A nanobody against a DUF1652 domain-containing protein

The target, a DUF1652 domain-containing protein from a Pseudomonadota bacterium: MSQDAHVVRKEMGYTHKEFIRLLPRAVDGADMAVTGNRFEVADGERSLCIELGEEGERRIASFRLPMTPVSLTFTGYDKAGIEAVLDRFWRTYQKGGG

The starting binder, a nanobody (VHH): QVQLVESGGGLVQAGGSLRLSCAASGSISDFFLMGWYRQAPGKQREVVATSYSDAGTKYADSVKGRFTISRDNDKNTVDLQMNNLKPEDTADYYCRALSVDDSGPVGDYWGQGTQVTVSS

Here is the predicted structure of the unmutated complex.
């Protein structure tokens, strides 16, 4: 049985360490299952999978900035639910910019 | 490489209190998450309380106001103070410690459990 999933991808200006440190705030302290660079948050019938891609960097003039690809996969969420999670998520990561 | 040892379980009357303690031993001392989980007979395991190292705590709705999780990073322990216990709190209680390294493998460790039985 396949389920429709909604995927949001963003390259974020954080190292893996910085991203992970803030992640509990981004998910409102929810319990997580972790496998490698994949973080899974279940919410009843809904689930959010957060996957970190390879950590890299972006060069702007003489500065090097961290860059991590991040994929958010929402399963079982409606549009309003996705928007609510993303609002909290991006507010949490505004301070690091990127 | 990490062992979790729970203690403090037992038999207690409804309305009573117990304090569960969990000590982590081994070479890892900077856990991302430590928490308490429980499983009643015939039910799925559920989260009771979590404590993230750089974030606050979170409690299951059924235990809010009655249970308090506390963490001692120097001793690498996590305790669960359980007050005003009810028969529905009867379960095996498990300690969990999760280590997430920015450059290494994830370590997800579970204790063997401690039984809590609350009699009416």
């Amino acid at each position: 049985m396949s389920q429709d999933a909604h995927v949001v991808r963003k390259e974020m200006g954080y190292t893996h360490k910085e991203f992970i440190r803030l992640l509990p705030r981004a998910v409102d302290g929810a319990d997580m299952a972790v496998t490698g660079n994949r973080f899974e948050v279940a919410d009843g019938e809904r689930s959010l999978c957060i996957e970190l891609g390879e950590e890299g960097e972006r060069r702007i003039a003489s500065f090097r900035l961290p860059m991590t690809p991040v994929s958010l996969t929402f399963t079982g969420y409606d549009k309003a639910g996705i928007e609510a999670v993303l609002d909290r998520f991006w507010r949490t990561y505004q301070k690091g910019g990127g | 490489q990490v062992q979790l040892v729970e203690s403090g379980g037992g038999l207690v009357q409804a309305g009573g209190s117990l304090r569960l303690s969990c000590a982590a031993s081994g070479s890892i001392s900077d856990f991302f998450l430590m928490g308490w989980y429980r499983q009643a007979p015939g039910k799925q395991r559920e989260v009771v309380a979590t404590s993230y190292s750089d974030a606050g705590t979170k409690y299951a709705d059924s235990v809010k106001g009655r249970f308090t999780i506390s963490r001692d990073n120097d001793k690498n322990t996590v305790d669960l103070q359980m007050n005003n216990l009810k028969p529905e709190d009867t379960a095996d209680y498990y300690c969990r410690a999760l280590s997430v390294d920015d450059s290494g493998p994830v370590g997800d460790y579970w204790g063997q459990g401690t039984q809590v039985t609350v009699s009416s």

Residues are numbered sequentially along each chain, not by an antibody scheme. Every structure and every effect on binding described here came from computation, not experiment.

The site on the target combined a helical face (Lys17, Ile20, Arg21, Pro24, Arg25), a loop (Asp28, Gly29, Asp31, Met32) and two strand residues (Val34, Phe39). The binder's CDR1 placed Phe32 against Ile20, Pro24 and Met32. From CDR2, Tyr52 lay over Pro24, Gly29 and Met32, Asp54 touched Arg21, and Lys58 reached Asp28. From CDR3, Arg96 paired with Asp31, Val100 rested on Ile20 and Phe39, Asp102 met Lys17, and Val106 met Val34. The binder's framework residues Tyr37 and Val47 also contacted Asp31.

Each mutant was built from, and compared with, the best design up to that point, called the reference. At first this was the starting binder.

1. R96Y/L98Y was assessed, and the binder was predicted to underperform the reference by a wide margin. In CDR3, Arg96 had formed a salt bridge with the target's Asp31 and a hydrogen bond to the backbone of Met32, while Leu98 only grazed Val34. The mutant could not be placed reliably on the target. Tyrosine cannot replace arginine's charge, a plausible cause, although added bulk at 98 may also have mattered.

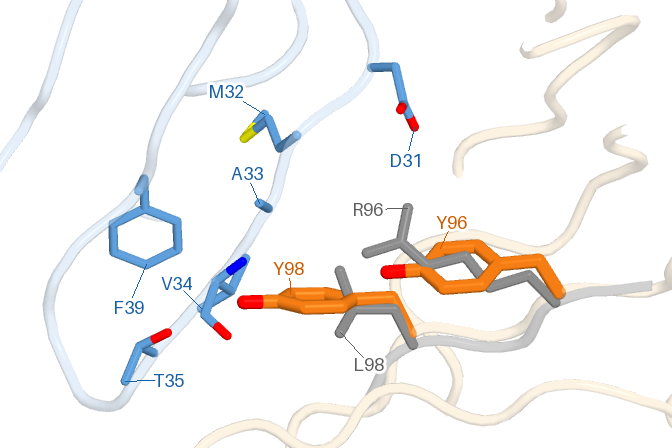
R96Y/L98Y overlaid on the reference pose near target Asp31, Met32 and Val34, with old side chains gray, new ones orange and target residues blue. Throughout, dashed lines are the polar contacts of just the one model drawn; only those that persist from model to model count as bonds in the text.

2. If V100D were made, binding would probably be severely compromised. The binder's Val100, in CDR3, had rested against the target's Ile20 and Phe39, and no dependable pose emerged with aspartate there. A carboxylate pressed against nonpolar side chains gives up water without gaining a partner, which likely made it unsuitable for this patch.

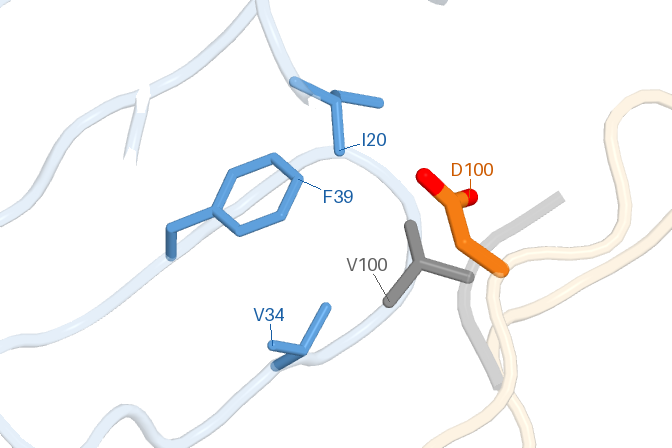
V100D overlaid on the reference pose beside target Ile20, Val34 and Phe39.

3. The R96S mutant was predicted to engage the target far less strongly than the reference did. Its binding position was uncertain. Serine is neutral and too short to reproduce arginine's bonds to the target's Asp31 and Met32. With Leu98 intact this time, losing Arg96 was enough to undo the modelled complex, suggesting that its charge and reach anchored the binder.

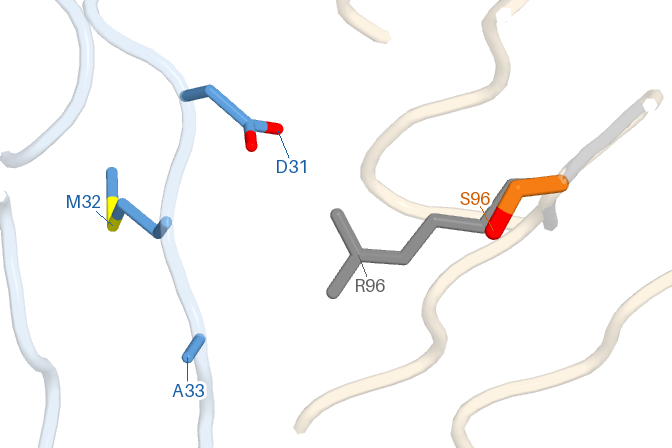
R96S overlaid on the reference pose beside target Asp31, Met32 and Ala33.

4. With D54W, the modelled association seemed to deteriorate. In CDR2, Asp54 had touched the target's Arg21, and tryptophan lay against both Arg21 and Arg25. Elsewhere, the binder's Asp102 gained a salt bridge to Lys17, while its Phe32 lost contact with Met32. The added contacts did not explain the decline, though a rigid, bulky ring may have been awkward beside this helix.

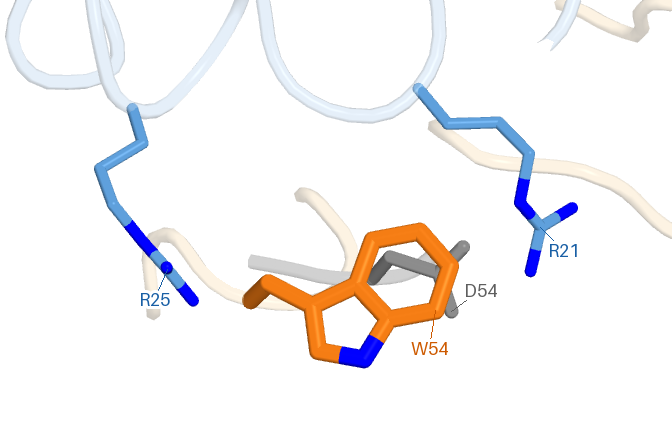
D54W beside target Arg21 and Arg25.

5. D102P was assessed, and the binder fell far below the reference in the prediction. Asp102 in CDR3 had touched the target's Lys17, whereas proline made no lasting contact. The binder's Val100 picked up Lys17 and Val106 reached Phe39, but Phe32 left the target's Met32. Proline both removes a charge complementary to lysine and restricts the backbone, so an altered CDR3 shape could have contributed.

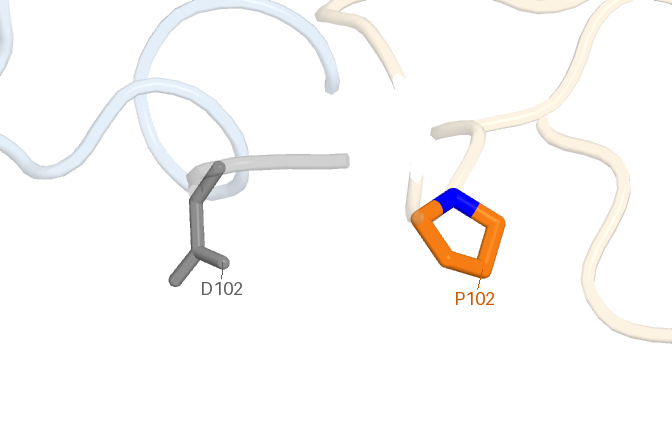
D102P with the earlier binder overlaid on the mutant's pose, and no target residue near enough to draw.

6. If F32W/Y52M were made, binding would probably suffer greatly. The binder's Phe32 and Tyr52 had both covered the target's Pro24 and Met32, and Tyr52 had also hydrogen-bonded to the backbone of Ala30. The mutant had no trustworthy pose. Enlarging one ring while replacing the other with a flexible chain may have spoiled their joint fit, but neither mutation could be blamed individually.

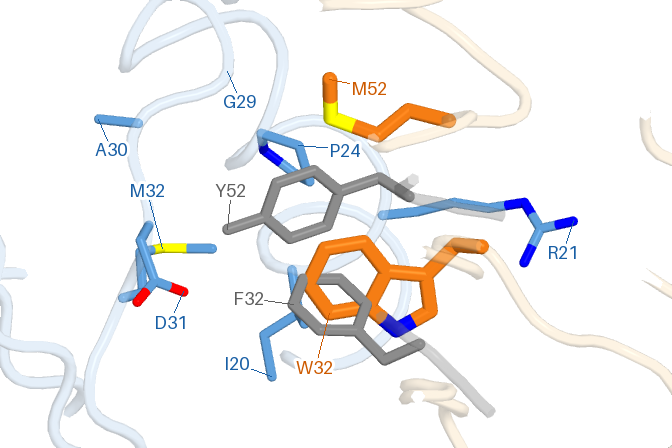
F32W/Y52M near target Ile20, Pro24, Gly29 and Met32.

7. The L98W mutant was computed to engage the target less strongly than the reference did. Where leucine had grazed the target's Val34, tryptophan covered Met32, Val34 and Phe39. The binder shifted, however: its Asp30, Phe32 and Ser53 gained contacts with Arg21, while Phe32 and Tyr52 left Met32 and Tyr52 lost its hydrogen bond. The large ring apparently won its nonpolar contacts at its neighbours' expense.

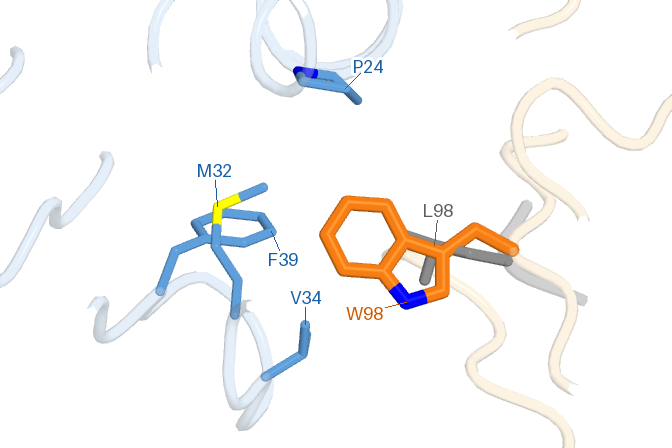
L98W near target Met32, Val34 and Phe39, with the earlier binder overlaid on the mutant's pose.

8. With T50I/Y52F, the predicted association seemed to weaken. Both positions lie in CDR2. Thr50 had brushed the target's Gly29 and Asp31, and isoleucine brushed only Gly29. Phe52 kept Pro24 and Gly29 but lost Met32 and, lacking a hydroxyl, the bond to Ala30. The pose moved, the binder's Asp30 paired with Arg21, and its Tyr37 lost the hydrogen bond to Asp31. Disturbing the polar surroundings of Asp31 may have been the cost.

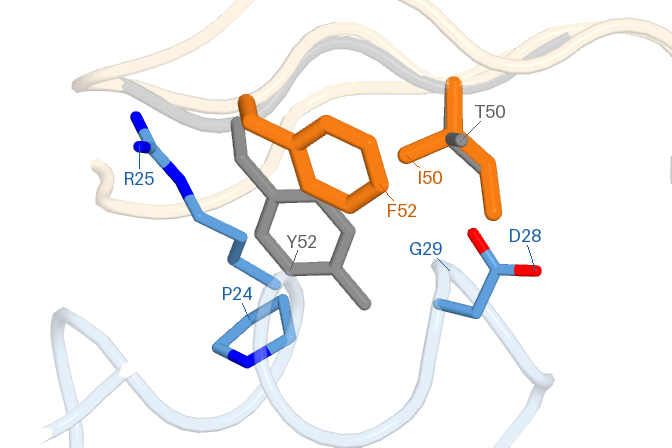
T50I/Y52F near target Pro24, Asp28 and Gly29, with the earlier binder overlaid on the mutant's pose.

9. Y52F/A55L was assessed, and the binder was predicted to outperform the reference. Phe52 again covered the target's Pro24 and Gly29. Also in CDR2, Ala55 had grazed Pro24 and Arg25, while leucine held no steady contact in this model. As the pose shifted, the binder's Asp30 formed a salt bridge with Arg21, Phe32 moved from Met32 to Arg21, Leu33 reached Pro24, and Asp54 and Asp102 lost their contacts. Much of this had also happened in mutant 8, but here Tyr37 kept its bond to Asp31, which may have helped. Neither mutation was tested alone, and both were carried into the new reference.

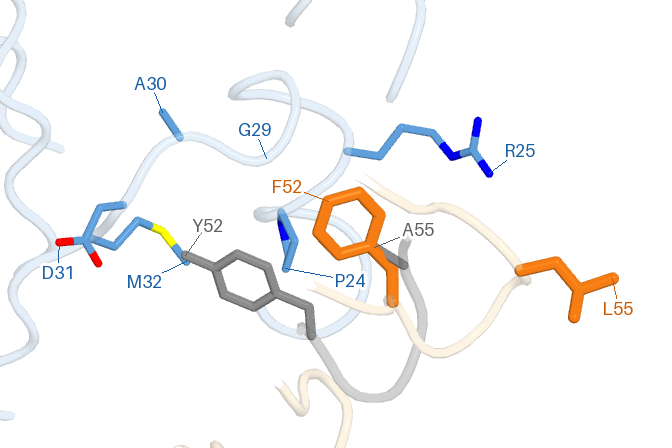
Y52F/A55L near target Pro24, Arg25, Gly29 and Met32.

10. If K58V/D108L were made, binding would probably be badly compromised. In the reference, Lys58 of CDR2 lay against the target's Gly29 and held Asp28 through a salt bridge and a backbone hydrogen bond. Asp108 of CDR3 only skimmed Val34. No reliable complex was obtained. Valine can make neither of lysine's polar bonds, making it the likelier culprit, though the pair left this unresolved.

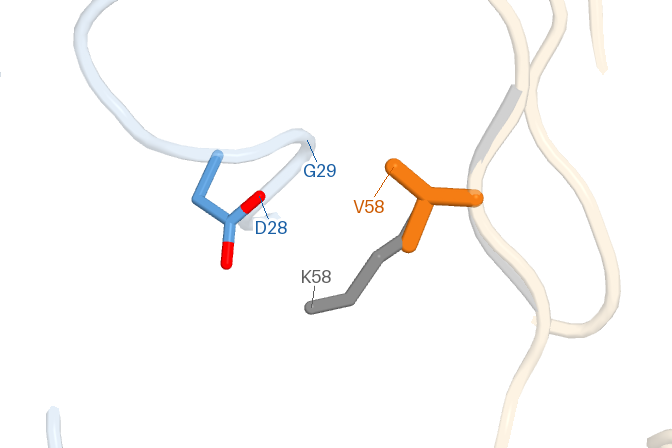
K58V overlaid on the reference pose beside target Asp28 and Gly29.

11. The K58F mutant was predicted to engage the target much less strongly than the reference did. It too lacked a convincing pose, this time through a change at 58 alone. Phenylalanine offers ample packing surface but no charge or hydrogen-bond donor, so the target's Asp28 appeared to need a positive partner here.

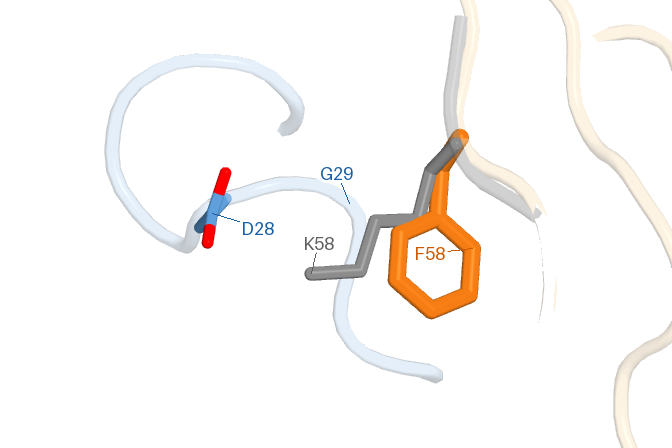
K58F overlaid on the reference pose beside target Asp28 and Gly29.

12. With S29G, the modelled association seemed to hold. Neither serine nor glycine at this CDR1 position stayed in contact with the target, consistent with the lack of effect. Small rearrangements, including a salt bridge from the binder's Asp54 to Arg21 and Leu55 touching Pro24 in place of Leu33, brought no net gain. Ser29 was retained.

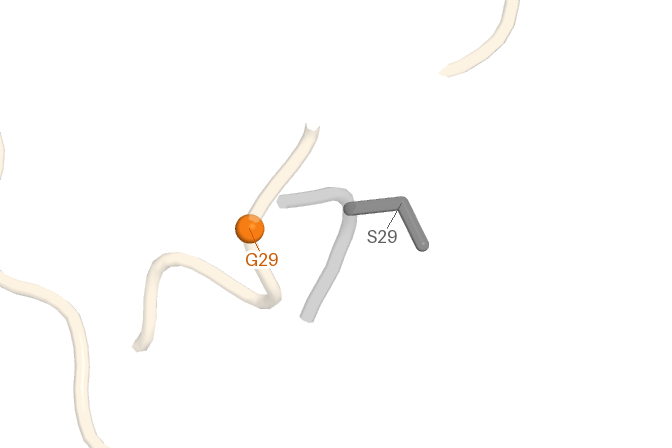
S29G, with no target residue near enough to draw.

13. L33M was assessed, and the binder came out ahead of the reference in the prediction. Leu33 in CDR1 had touched the target's Pro24, yet methionine made no persistent contact. The binder's Asp54 gained a backbone hydrogen bond to Arg25, and Phe32 left Arg21. The unbranched side chain may have let neighbouring loops settle better, but the contacts gave no direct explanation. This mutant became the reference.

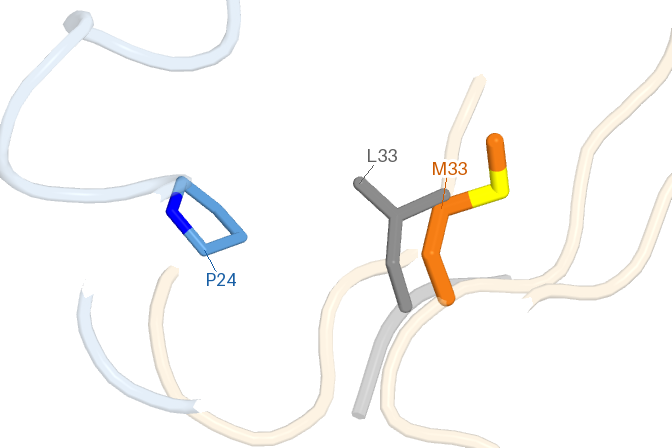
L33M beside target Pro24.

14. If D54G/L98I were made, binding would probably be greatly impaired. The binder's Asp54 had bonded to the target's Arg25 through its backbone, and Leu98 had only light contact with Val34. The mutant's placement was unreliable. Glycine could have loosened CDR2, or isoleucine's branching near the backbone could have disturbed CDR3, and the two effects could not be separated.

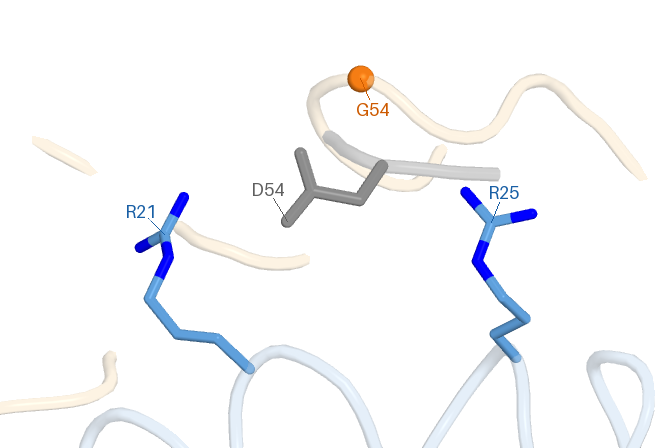
D54G overlaid on the reference pose beside target Arg21 and Arg25.

15. The D54R mutant was computed to engage the target about as strongly as the reference did. Arginine kept the backbone hydrogen bond to the target's Arg25, although it brought a like charge close to Arg21. A backbone bond can survive a side-chain swap, and this one may have mattered more than the charge at 54. The reference kept Asp54.

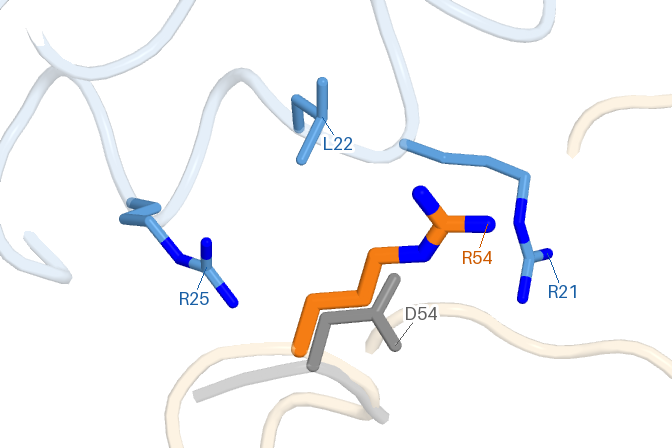
D54R beside target Arg21, Leu22 and Arg25.

16. With F52D, the predicted association seemed to deteriorate sharply. The binder's Phe52 had covered the target's Pro24 and Gly29, and with aspartate no credible pose was found. Proline and glycine present surfaces that suit a flat, nonpolar ring. Aspartate probably lost that fit while adding negative charge near an already acidic loop.

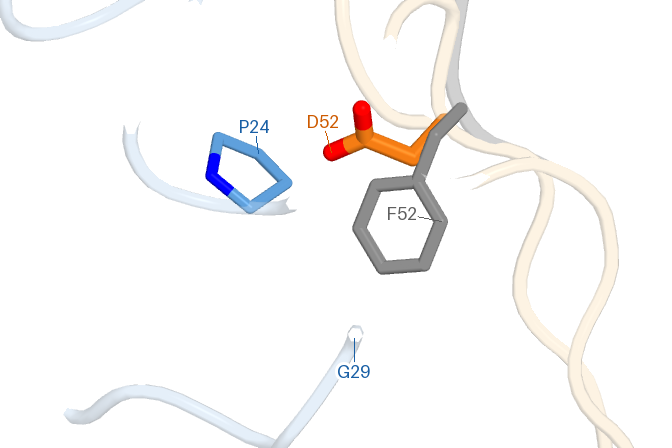
F52D overlaid on the reference pose beside target Pro24 and Gly29.

17. P105R was assessed, and the binder was predicted to surpass the reference. Pro105 in CDR3 had just brushed the target's Asn37, and arginine found no steady partner, so direct contacts did not account for the gain. Freeing the backbone from proline, or adding a positive charge to an acidic CDR3, might have helped. The mutation was carried forward.

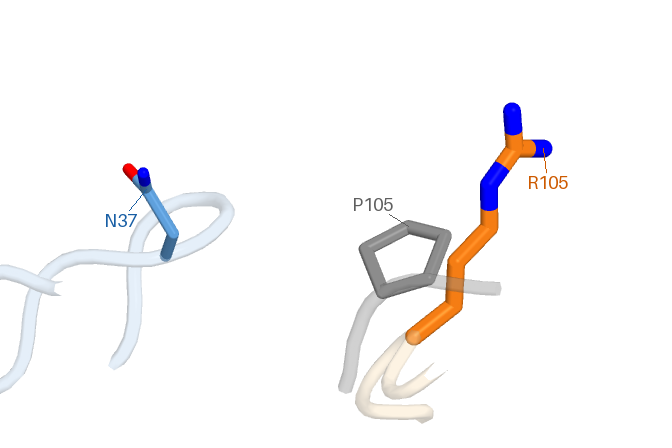
P105R beside target Asn37.

18. If D30K were made, binding would probably be essentially untouched. Asp30 in CDR1 had formed a salt bridge with the target's Arg21, whereas lysine made no lasting contact. That bridge therefore seemed dispensable, perhaps because surrounding water weakened it and the flexible lysine could turn away. The reference kept Asp30.

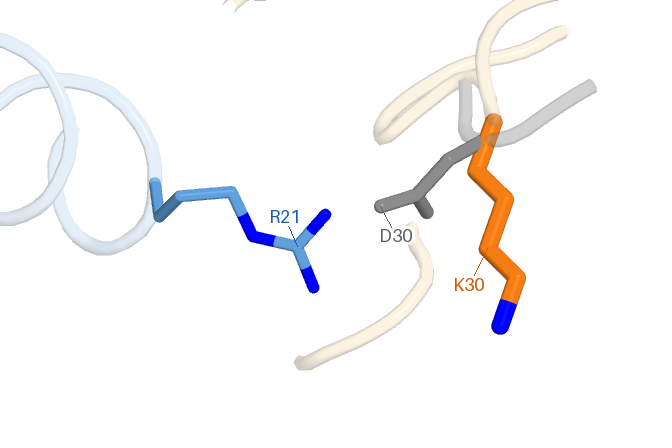
D30K beside target Arg21.

The best design overall was mutant 17, carrying L33M/Y52F/A55L/P105R. It was predicted to bind far better than the starting binder, with a confidently modelled interface.

Its sequence: QVQLVESGGGLVQAGGSLRLSCAASGSISDFFMMGWYRQAPGKQREVVATSFSDLGTKYADSVKGRFTISRDNDKNTVDLQMNNLKPEDTADYYCRALSVDDSGRVGDYWGQGTQVTVSS

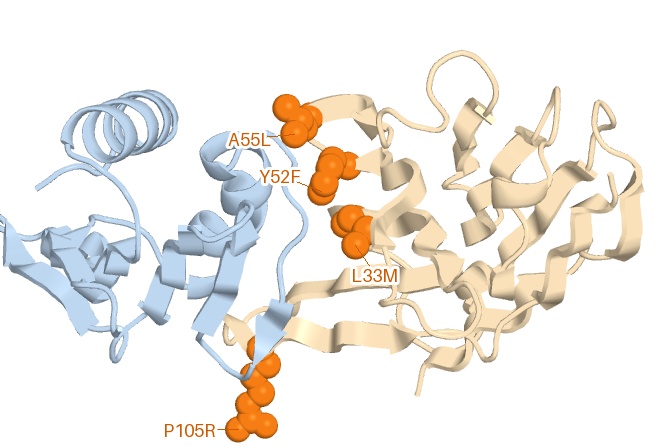
The whole final complex, with the target pale blue, the binder pale orange and side chains that differ from the start as orange spheres.

For this target, the predictions favored two positive anchors facing the acidic loop. The binder's Arg96 paired with Asp31, supported by Tyr37 and Val47, and its Lys58 paired with Asp28. Every mutant that replaced either anchor lost a reliable pose.

They also favored close-fitting nonpolar side chains: an aromatic ring at binder position 52 over Pro24 and Gly29, Phe32 against Ile20 and Pro24, and Val100 against Ile20. In the final model, the binder's Val106 covered Ile20, Val34 and Phe39, Leu55 lay on Pro24 and Arg25, and Asp102 paired with Lys17, although position 106 was never varied and 55 never alone. Met33 and Arg105 were favored without steady contacts of their own, whereas charge reversal near the target's Arg21, at binder position 30 or 54, made little difference.

The predictions argued against aspartate at 52 or 100, proline at 102, and tryptophan at 54 or 98. Both tryptophans touched more of the target yet lowered predicted binding, so extra contact alone was a poor guide to a better design.